The starting design was a helical minibinder of 68 residues, modelled against a topoisomerase (possibly a single domain of it) from Clostridiales Family XVII. Incertae Sedis.

Target sequence: MLEEPFAIIVEGKNDRSRLRAVIPPEIPIILTFGIPNQDRLERIRKAVRHHTVIIFTDADAAGRRIRRILREAFPDAINVYTKPGYNGVEHTPIDYISERFKRLGILECESPYFK

Starting design: SERVKELLKMTRAEFKAFLQTMSADELRVLKAEFKEYIDEVGEDDPDIIETEIKFAMVGRRLREVEAQ

Modelled complex:
Amino acid sequence: MLEEPFAIIVEGKNDRSRLRAVIPPEIPIILTFGIPNQDRLERIRKAVRHHTVIIFTDADAAGRRIRRILREAFPDAINVYTKPGYNGVEHTPIDYISERFKRLGILECESPYFK
Amino acid sequence: SERVKELLKMTRAEFKAFLQTMSADELRVLKAEFKEYIDEVGEDDPDIIETEIKFAMVGRRLREVEAQ
């Protein structure tokens, strides 16, 4: 088992709001605010320095570019993907998000809808 | 790869202990094997999340060994 708690990096506030529907409040969700510059990357690095990083960005060209930047900055990060047909993390079905993060161990076989 | 499939059956604790037995060269080979497996099976594979976790664990261990 990984020893550090998780932190999730997404692009914007609407993505974070979507994830918060299932992700417990104790798990930080950090925003890039689009393509992060070096100052933003350093702020993110400080925020996640004691966490196992999960990258969950959009599947479009901008999201893939952001993921490449984040993978370079956080080479040990875990990649989690949405599907192109969902039109971004913001619109990804709650059940899909729940299933992905349950496998990570964040939700631990429990759903907030049934607890 | 057959090795990746077998390693996916381990718990994360067992896998962490397994990685402690490996040299930097062995870890580089294993990391490449995981990368190739991820590219082959794609994001819809039922074990992709666990595979990505273990891939990250290999990378982290390799960085630890290289820093010694």

All structures and outcomes here were model predictions, with none tested at the bench.

Binder helix 4 supplied most of the interface. Its Ile49 lay against target Val80, Arg100, Arg103 and Leu104, its Glu52 against target Asn79, and its Ile53 against target Ile78 and Leu104. Further along, its Arg60 and Arg63 formed salt bridges with target Glu4 and Asp76, respectively. In the preceding loop, binder Glu43 rested on target Tyr81, while Arg12 reached over from binder helix 2.

Mutant R12L/D44S. Predicted outcome: loss of affinity. Binder Arg12 had hydrogen-bonded to the backbone of target Arg103 and Leu104, and binder Asp44, in the loop, had paired with target Lys83. A leucine side chain cannot donate hydrogen bonds and serine has no charge, so either substitution could have hurt. The mutant could not be placed reliably, and the starting design remained the template, the best design so far.

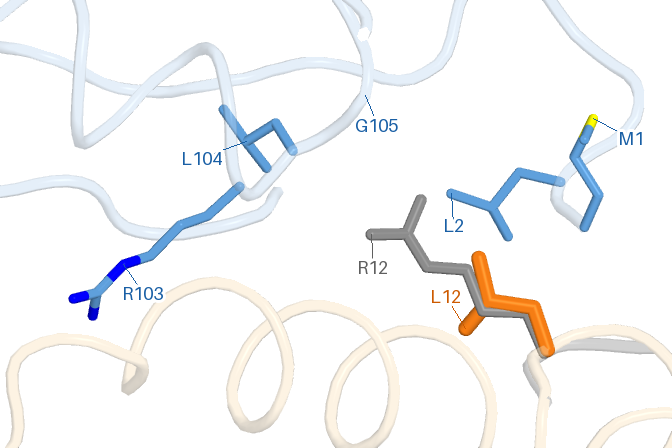
R12L overlaid on the earlier pose near target Arg103 and Leu104, with the old side chain gray, the new one orange and target residues blue. These views use one predicted model apiece and draw its polar contacts as dashes; the text goes by what most predictions agree on, which may be fewer bonds.

Against the target, I49L/R60K was predicted to perform better than the template. On binder helix 4, Leu49 kept target Arg100, Arg103 and Leu104 but left Val80, while Lys60 gave up the arginine's bonds to target Glu4 and Asp76. The binder shifted, pairing its Lys31 and Asp39 with target Asp76 and Arg71 and setting its Ile48 on target Tyr81. These gains may have outweighed the losses, though neither substitution could be credited alone. Both were carried forward.

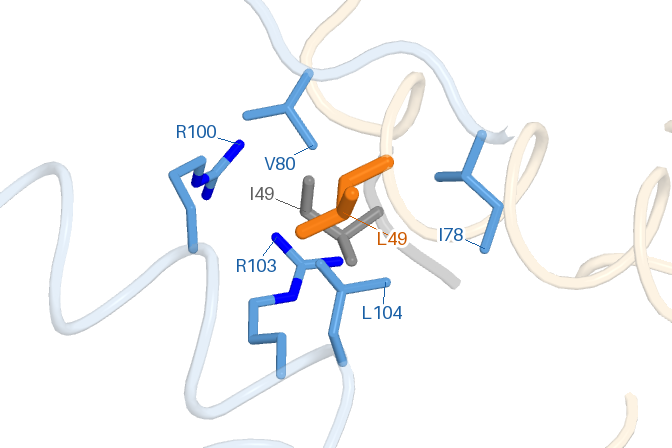
I49L among target Val80, Arg100, Arg103 and Leu104.

Computed binding strength for E43V/E52D was lower than for the template. Binder Glu43 had leaned on target Tyr81, and binder Glu52 had hydrogen-bonded to both the backbone and side chain of target Asn79. Aspartate keeps the charge but is one carbon shorter, perhaps too short for those bonds. Without a dependable pose, that remained a guess.

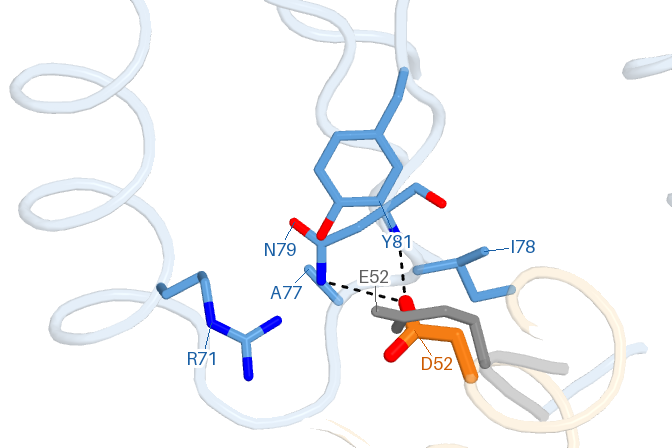
E52D beside target Ile78, Asn79 and Tyr81.

With Y37H/A56S, the modelled association with the target seemed to improve. Position 37, on binder helix 3, made no lasting target contact as either residue. On helix 4, Ser56 stayed against target Ile78 and added a hydrogen bond to the backbone of target Asp76, while binder Ile53 regained contact with Ile78. The small hydroxyl was a plausible contributor, though it was not tested alone. This mutant became the template.

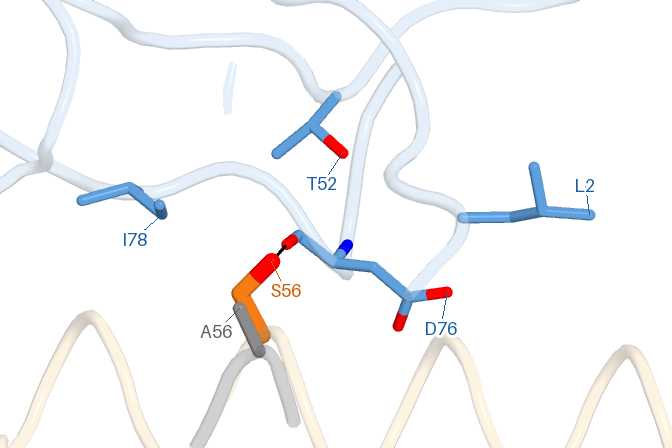
A56S next to target Asp76 and Ile78.

The binder with G59R was a weaker predicted hit than the template. Gly59, on helix 4, had only grazed target Asp76, whereas arginine hydrogen-bonded to the backbone of target Pro75 and Ala77. However, binder Lys31 lost its salt bridge to target Asp76, and binder Glu52 its bond to the target Asn79 backbone. Accommodating the long side chain apparently disturbed more useful interactions.

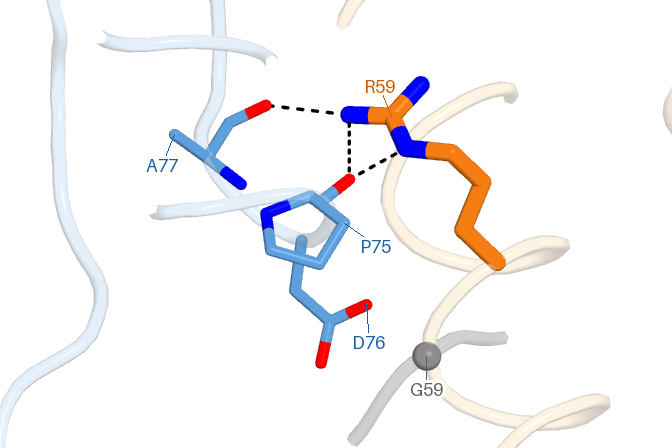
G59R with target Pro75, Asp76 and Ala77.

One would expect R12Y/E43Q to bind the target far more weakly than the template. Binder Tyr12 lay against target Pro112, abandoning the arginine's hydrogen bond to the target Arg103 backbone. Binder Gln43 still touched target Tyr81 but, being neutral, lost the salt bridge that glutamate made with target Arg64 in this template. Either polar loss might have mattered.

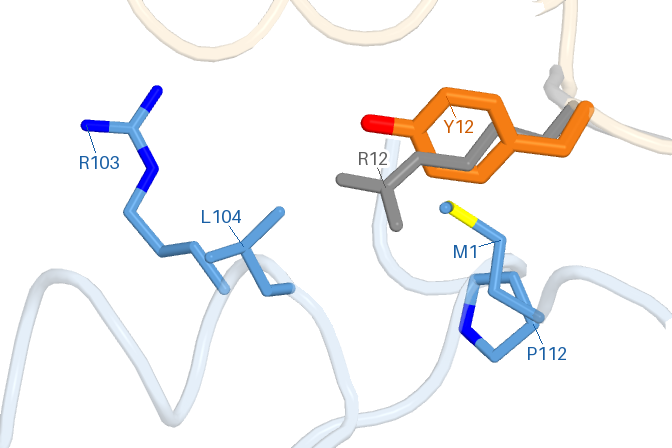
R12Y near target Arg103, Leu104 and Pro112.

Mutant G59A. Predicted outcome: gain of affinity. The added methyl group settled on target Asp76, and binder Phe55, one turn away, came against target Pro75 and Asp76. Binder Ser56 lost its hydrogen bond and binder Ile53 left target Ile78, evidently at a tolerable cost. Alanine probably filled a small gap without arginine's bulk, and it also favors a helix more than glycine does. The template now included Ala59.

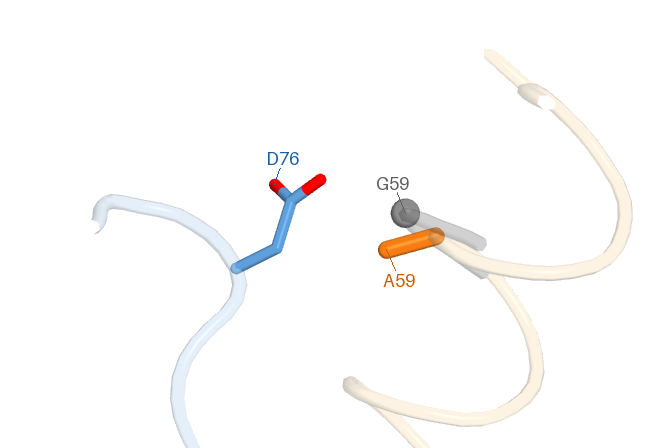
G59A beside target Asp76.

Against the target, E43L/I48F performed far worse than the template in the predictions. Both binder positions, in the loop and on helix 4, touched target Tyr81 before and after, so the new hydrophobic side chains found no new partner. Binder Phe55 slipped off target Pro75, but the contacts did not explain so large a drop.

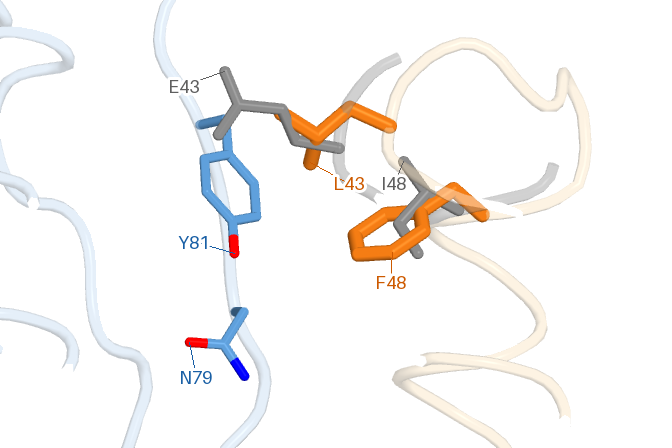
E43L/I48F with target Asn79 and Tyr81.

Predicted binding strength for K35E/E43I was lower than for the template. On binder helix 3, Lys35 had sat near the like-charged target Arg71. Glutamate removed that repulsion but found no stable partner, while binder Ile43 stayed on target Tyr81. Despite some gains elsewhere, binder Lys31 and Asp39 lost their salt bridges, and binder Glu52 its backbone bond to target Asn79. Those losses may have exceeded any relief.

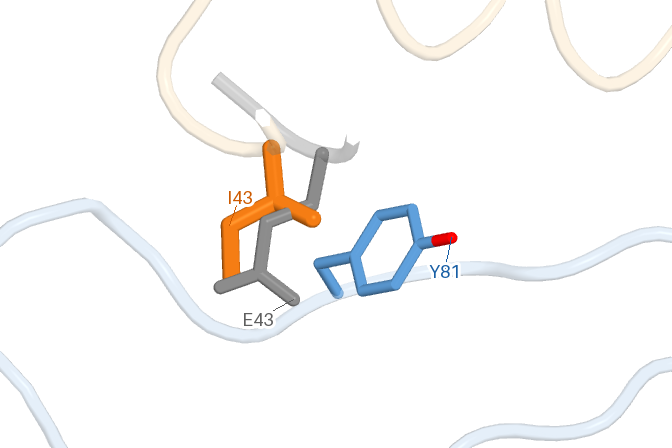
E43I beside target Tyr81.

With F55E, the computed association with the target deteriorated sharply. The phenyl ring on binder helix 4 had covered target Pro75 and Asp76, whereas glutamate scarcely reached Pro75. Binder Arg63 also lost its salt bridge to target Glu4. A negative charge so near target Asp76 was a likely liability.

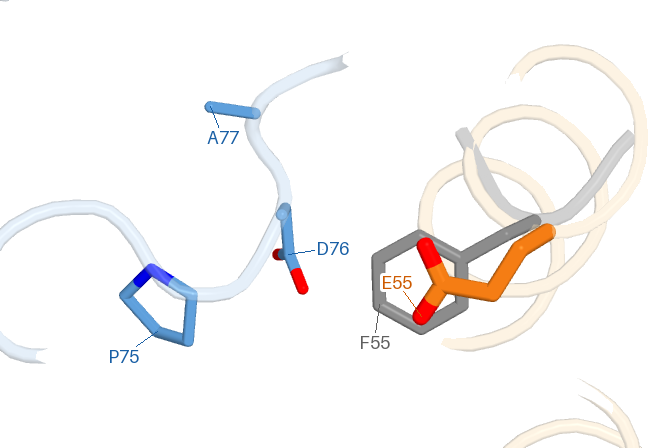
F55E near target Pro75, Asp76 and Ala77.

The binder with E52T/S56Y was a much weaker predicted hit than the template. Its Thr52 kept the backbone hydrogen bond to target Asn79 but lost the one to the side chain. Its Tyr56 spread across target Leu2, Thr52 and Ile78 and hydrogen-bonded to that threonine. The wider contact may have failed to repay the lost bond, or the ring may itself have fitted poorly.

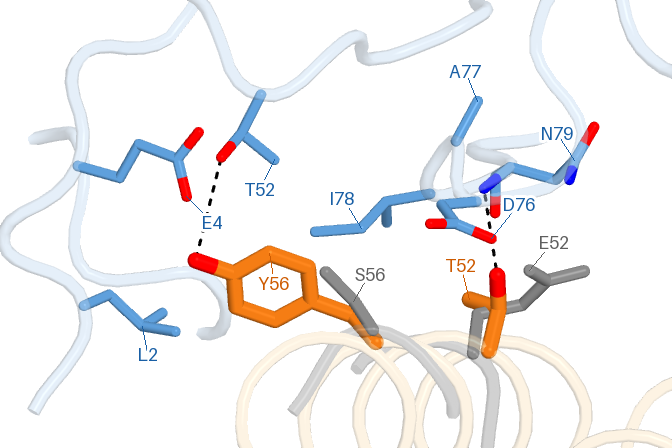
E52T/S56Y among target Leu2, Thr52, Ile78 and Asn79.

The R12E mutant was expected to bind far more weakly than the template. Binder Arg12 had hydrogen-bonded to the backbone of target Arg103 despite their like charges. Glutamate replaced this with a salt bridge to the same residue, seemingly a better match. Since this substitution came alone, the result suggested that donating a hydrogen bond to the backbone mattered more here than complementing the charge.

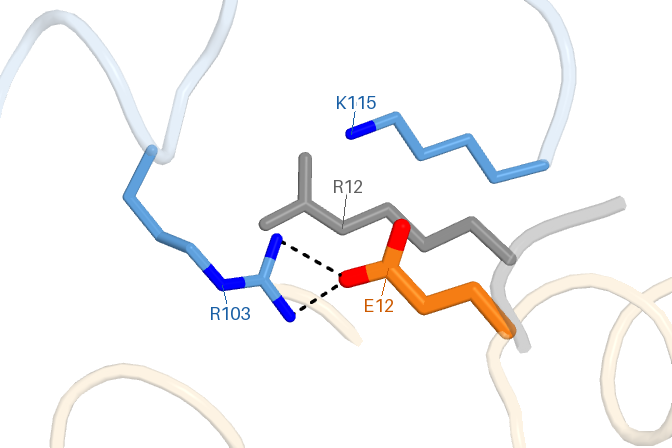
R12E with target Arg103 and Lys115.

Mutant I53V/K60R. Predicted outcome: loss of affinity. Binder Val53 remained on target Leu104, with one carbon fewer to bury. Binder Arg60 lay against target Glu3 and Glu4, which lysine had only brushed, and formed a salt bridge with Glu3. The contacts gave no clear reason for the decline, although thinner hydrophobic packing was possible.

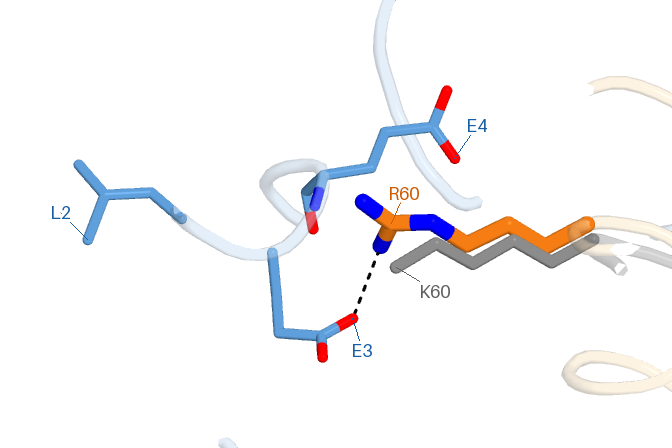
K60R near target Leu2, Glu3 and Glu4.

Against the target, L49H/R63A was predicted to perform far worse than the template. Binder Leu49 had nestled against target Arg100 and Arg103, and binder Arg63 had bridged target Glu4 and Asp76. No trustworthy pose emerged for the mutant. A more polar ring at one site and a missing charge at the other could have loosened both ends of helix 4.

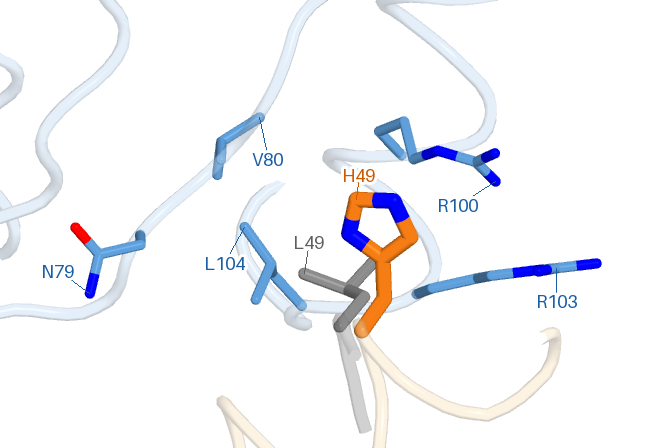
L49H among target Val80, Arg100, Arg103 and Leu104.

Modelled binding strength for R12E/K35I was far lower than for the template. The substitutions removed the binder's hydrogen-bond donor to the target Arg103 backbone and its positive charge near target Arg71. The mutant's placement was too uncertain to read new contacts. R12E had already done badly alone, and Ile35 did not rescue it.

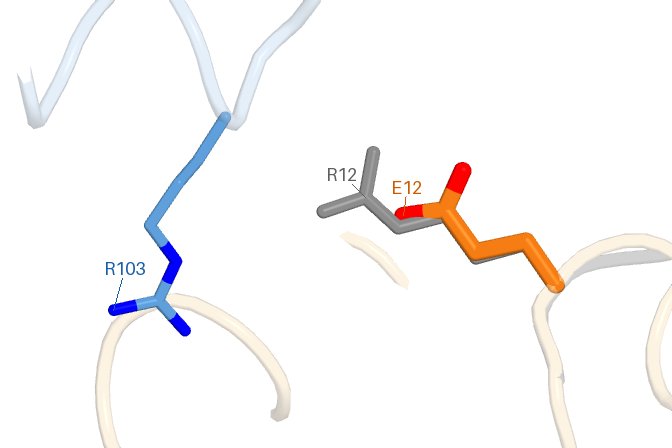
R12E overlaid on the earlier pose beside target Arg103.

With E52M/A59Y, the predicted association deteriorated greatly. The binder adopted a different pose, with its Met52 skimming target Arg16 and Ile29 and its Tyr59 on target Pro25 and Glu26. Methionine could not reproduce glutamate's hydrogen bonds to target Asn79, and tyrosine was probably too large for alanine's place on target Asp76. Either might have displaced the binder.

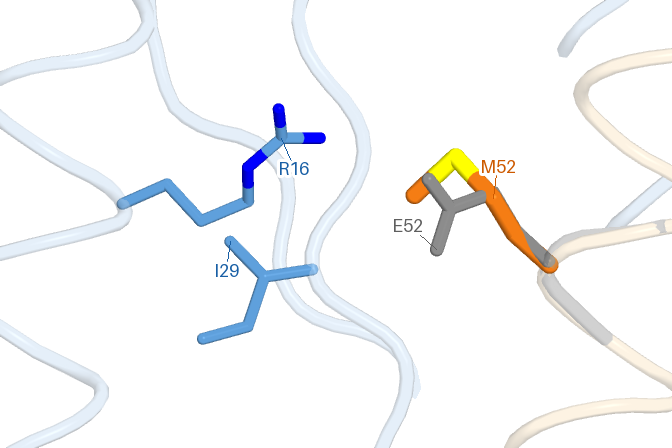
E52M near target Arg16 and Ile29, with the old binder overlaid on the new pose.

The binder with F55H/E64A was a stronger predicted hit than the template. On helix 4, His55 touched target Pro75 and Asp76 only lightly, and position 64 had no persistent target contact before or after. Binder Lys60, however, now rested on target Thr52 and hydrogen-bonded to it, which may have helped. Neither substitution was isolated, and both were kept. Because histidine also gave up close packing, the earlier F55E result looked more like a penalty for negative charge.

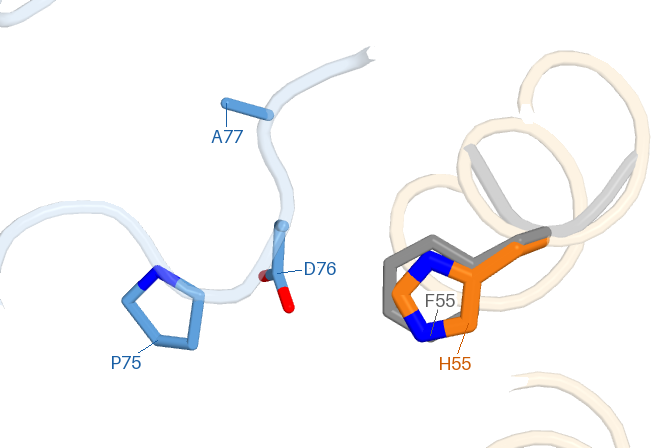
F55H beside target Pro75, Asp76 and Ala77.

That mutant was the best overall. It carried Y37H/I49L/F55H/A56S/G59A/R60K/E64A, had a confidently modelled interface, and was predicted to be far better than the starting design.

Final design: SERVKELLKMTRAEFKAFLQTMSADELRVLKAEFKEHIDEVGEDDPDILETEIKHSMVAKRLRAVEAQ

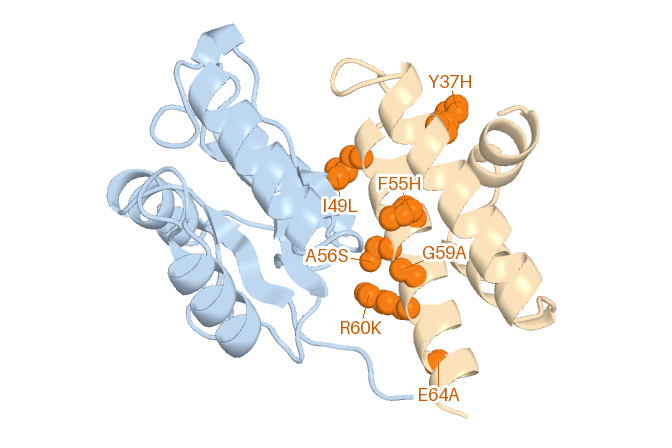
The final complex, with the target pale blue, the binder pale orange and side chains that differ from the start as orange spheres.

The predictions favored a binder that laid helix 4 along target Pro75 to Tyr81. Aliphatic side chains suited binder positions 48, 49 and 53, with Ile48 on target Tyr81, Leu49 on target Arg100 and Arg103, and Ile53 on target Leu104. Binder Glu52 had the reach to bond to both backbone and side chain of target Asn79, and small residues, Ser56 and Ala59, fitted against target Ile78 and Asp76. Around this core, the favored polar links ran from binder Arg12 to the target Arg103 backbone, binder Lys31 to target Asp76, binder Asp39 to target Arg71, binder Lys60 to target Thr52, and binder Arg63 to target Glu4 and Asp76.

On the binder, the predictions disfavored glutamate at 12 or 55 and bulk at 59. Every mutant replacing Glu43 or Glu52 also fell behind, although each carried a second substitution. An added salt bridge or a larger contact was generally a poor trade when an established hydrogen bond was lost with it.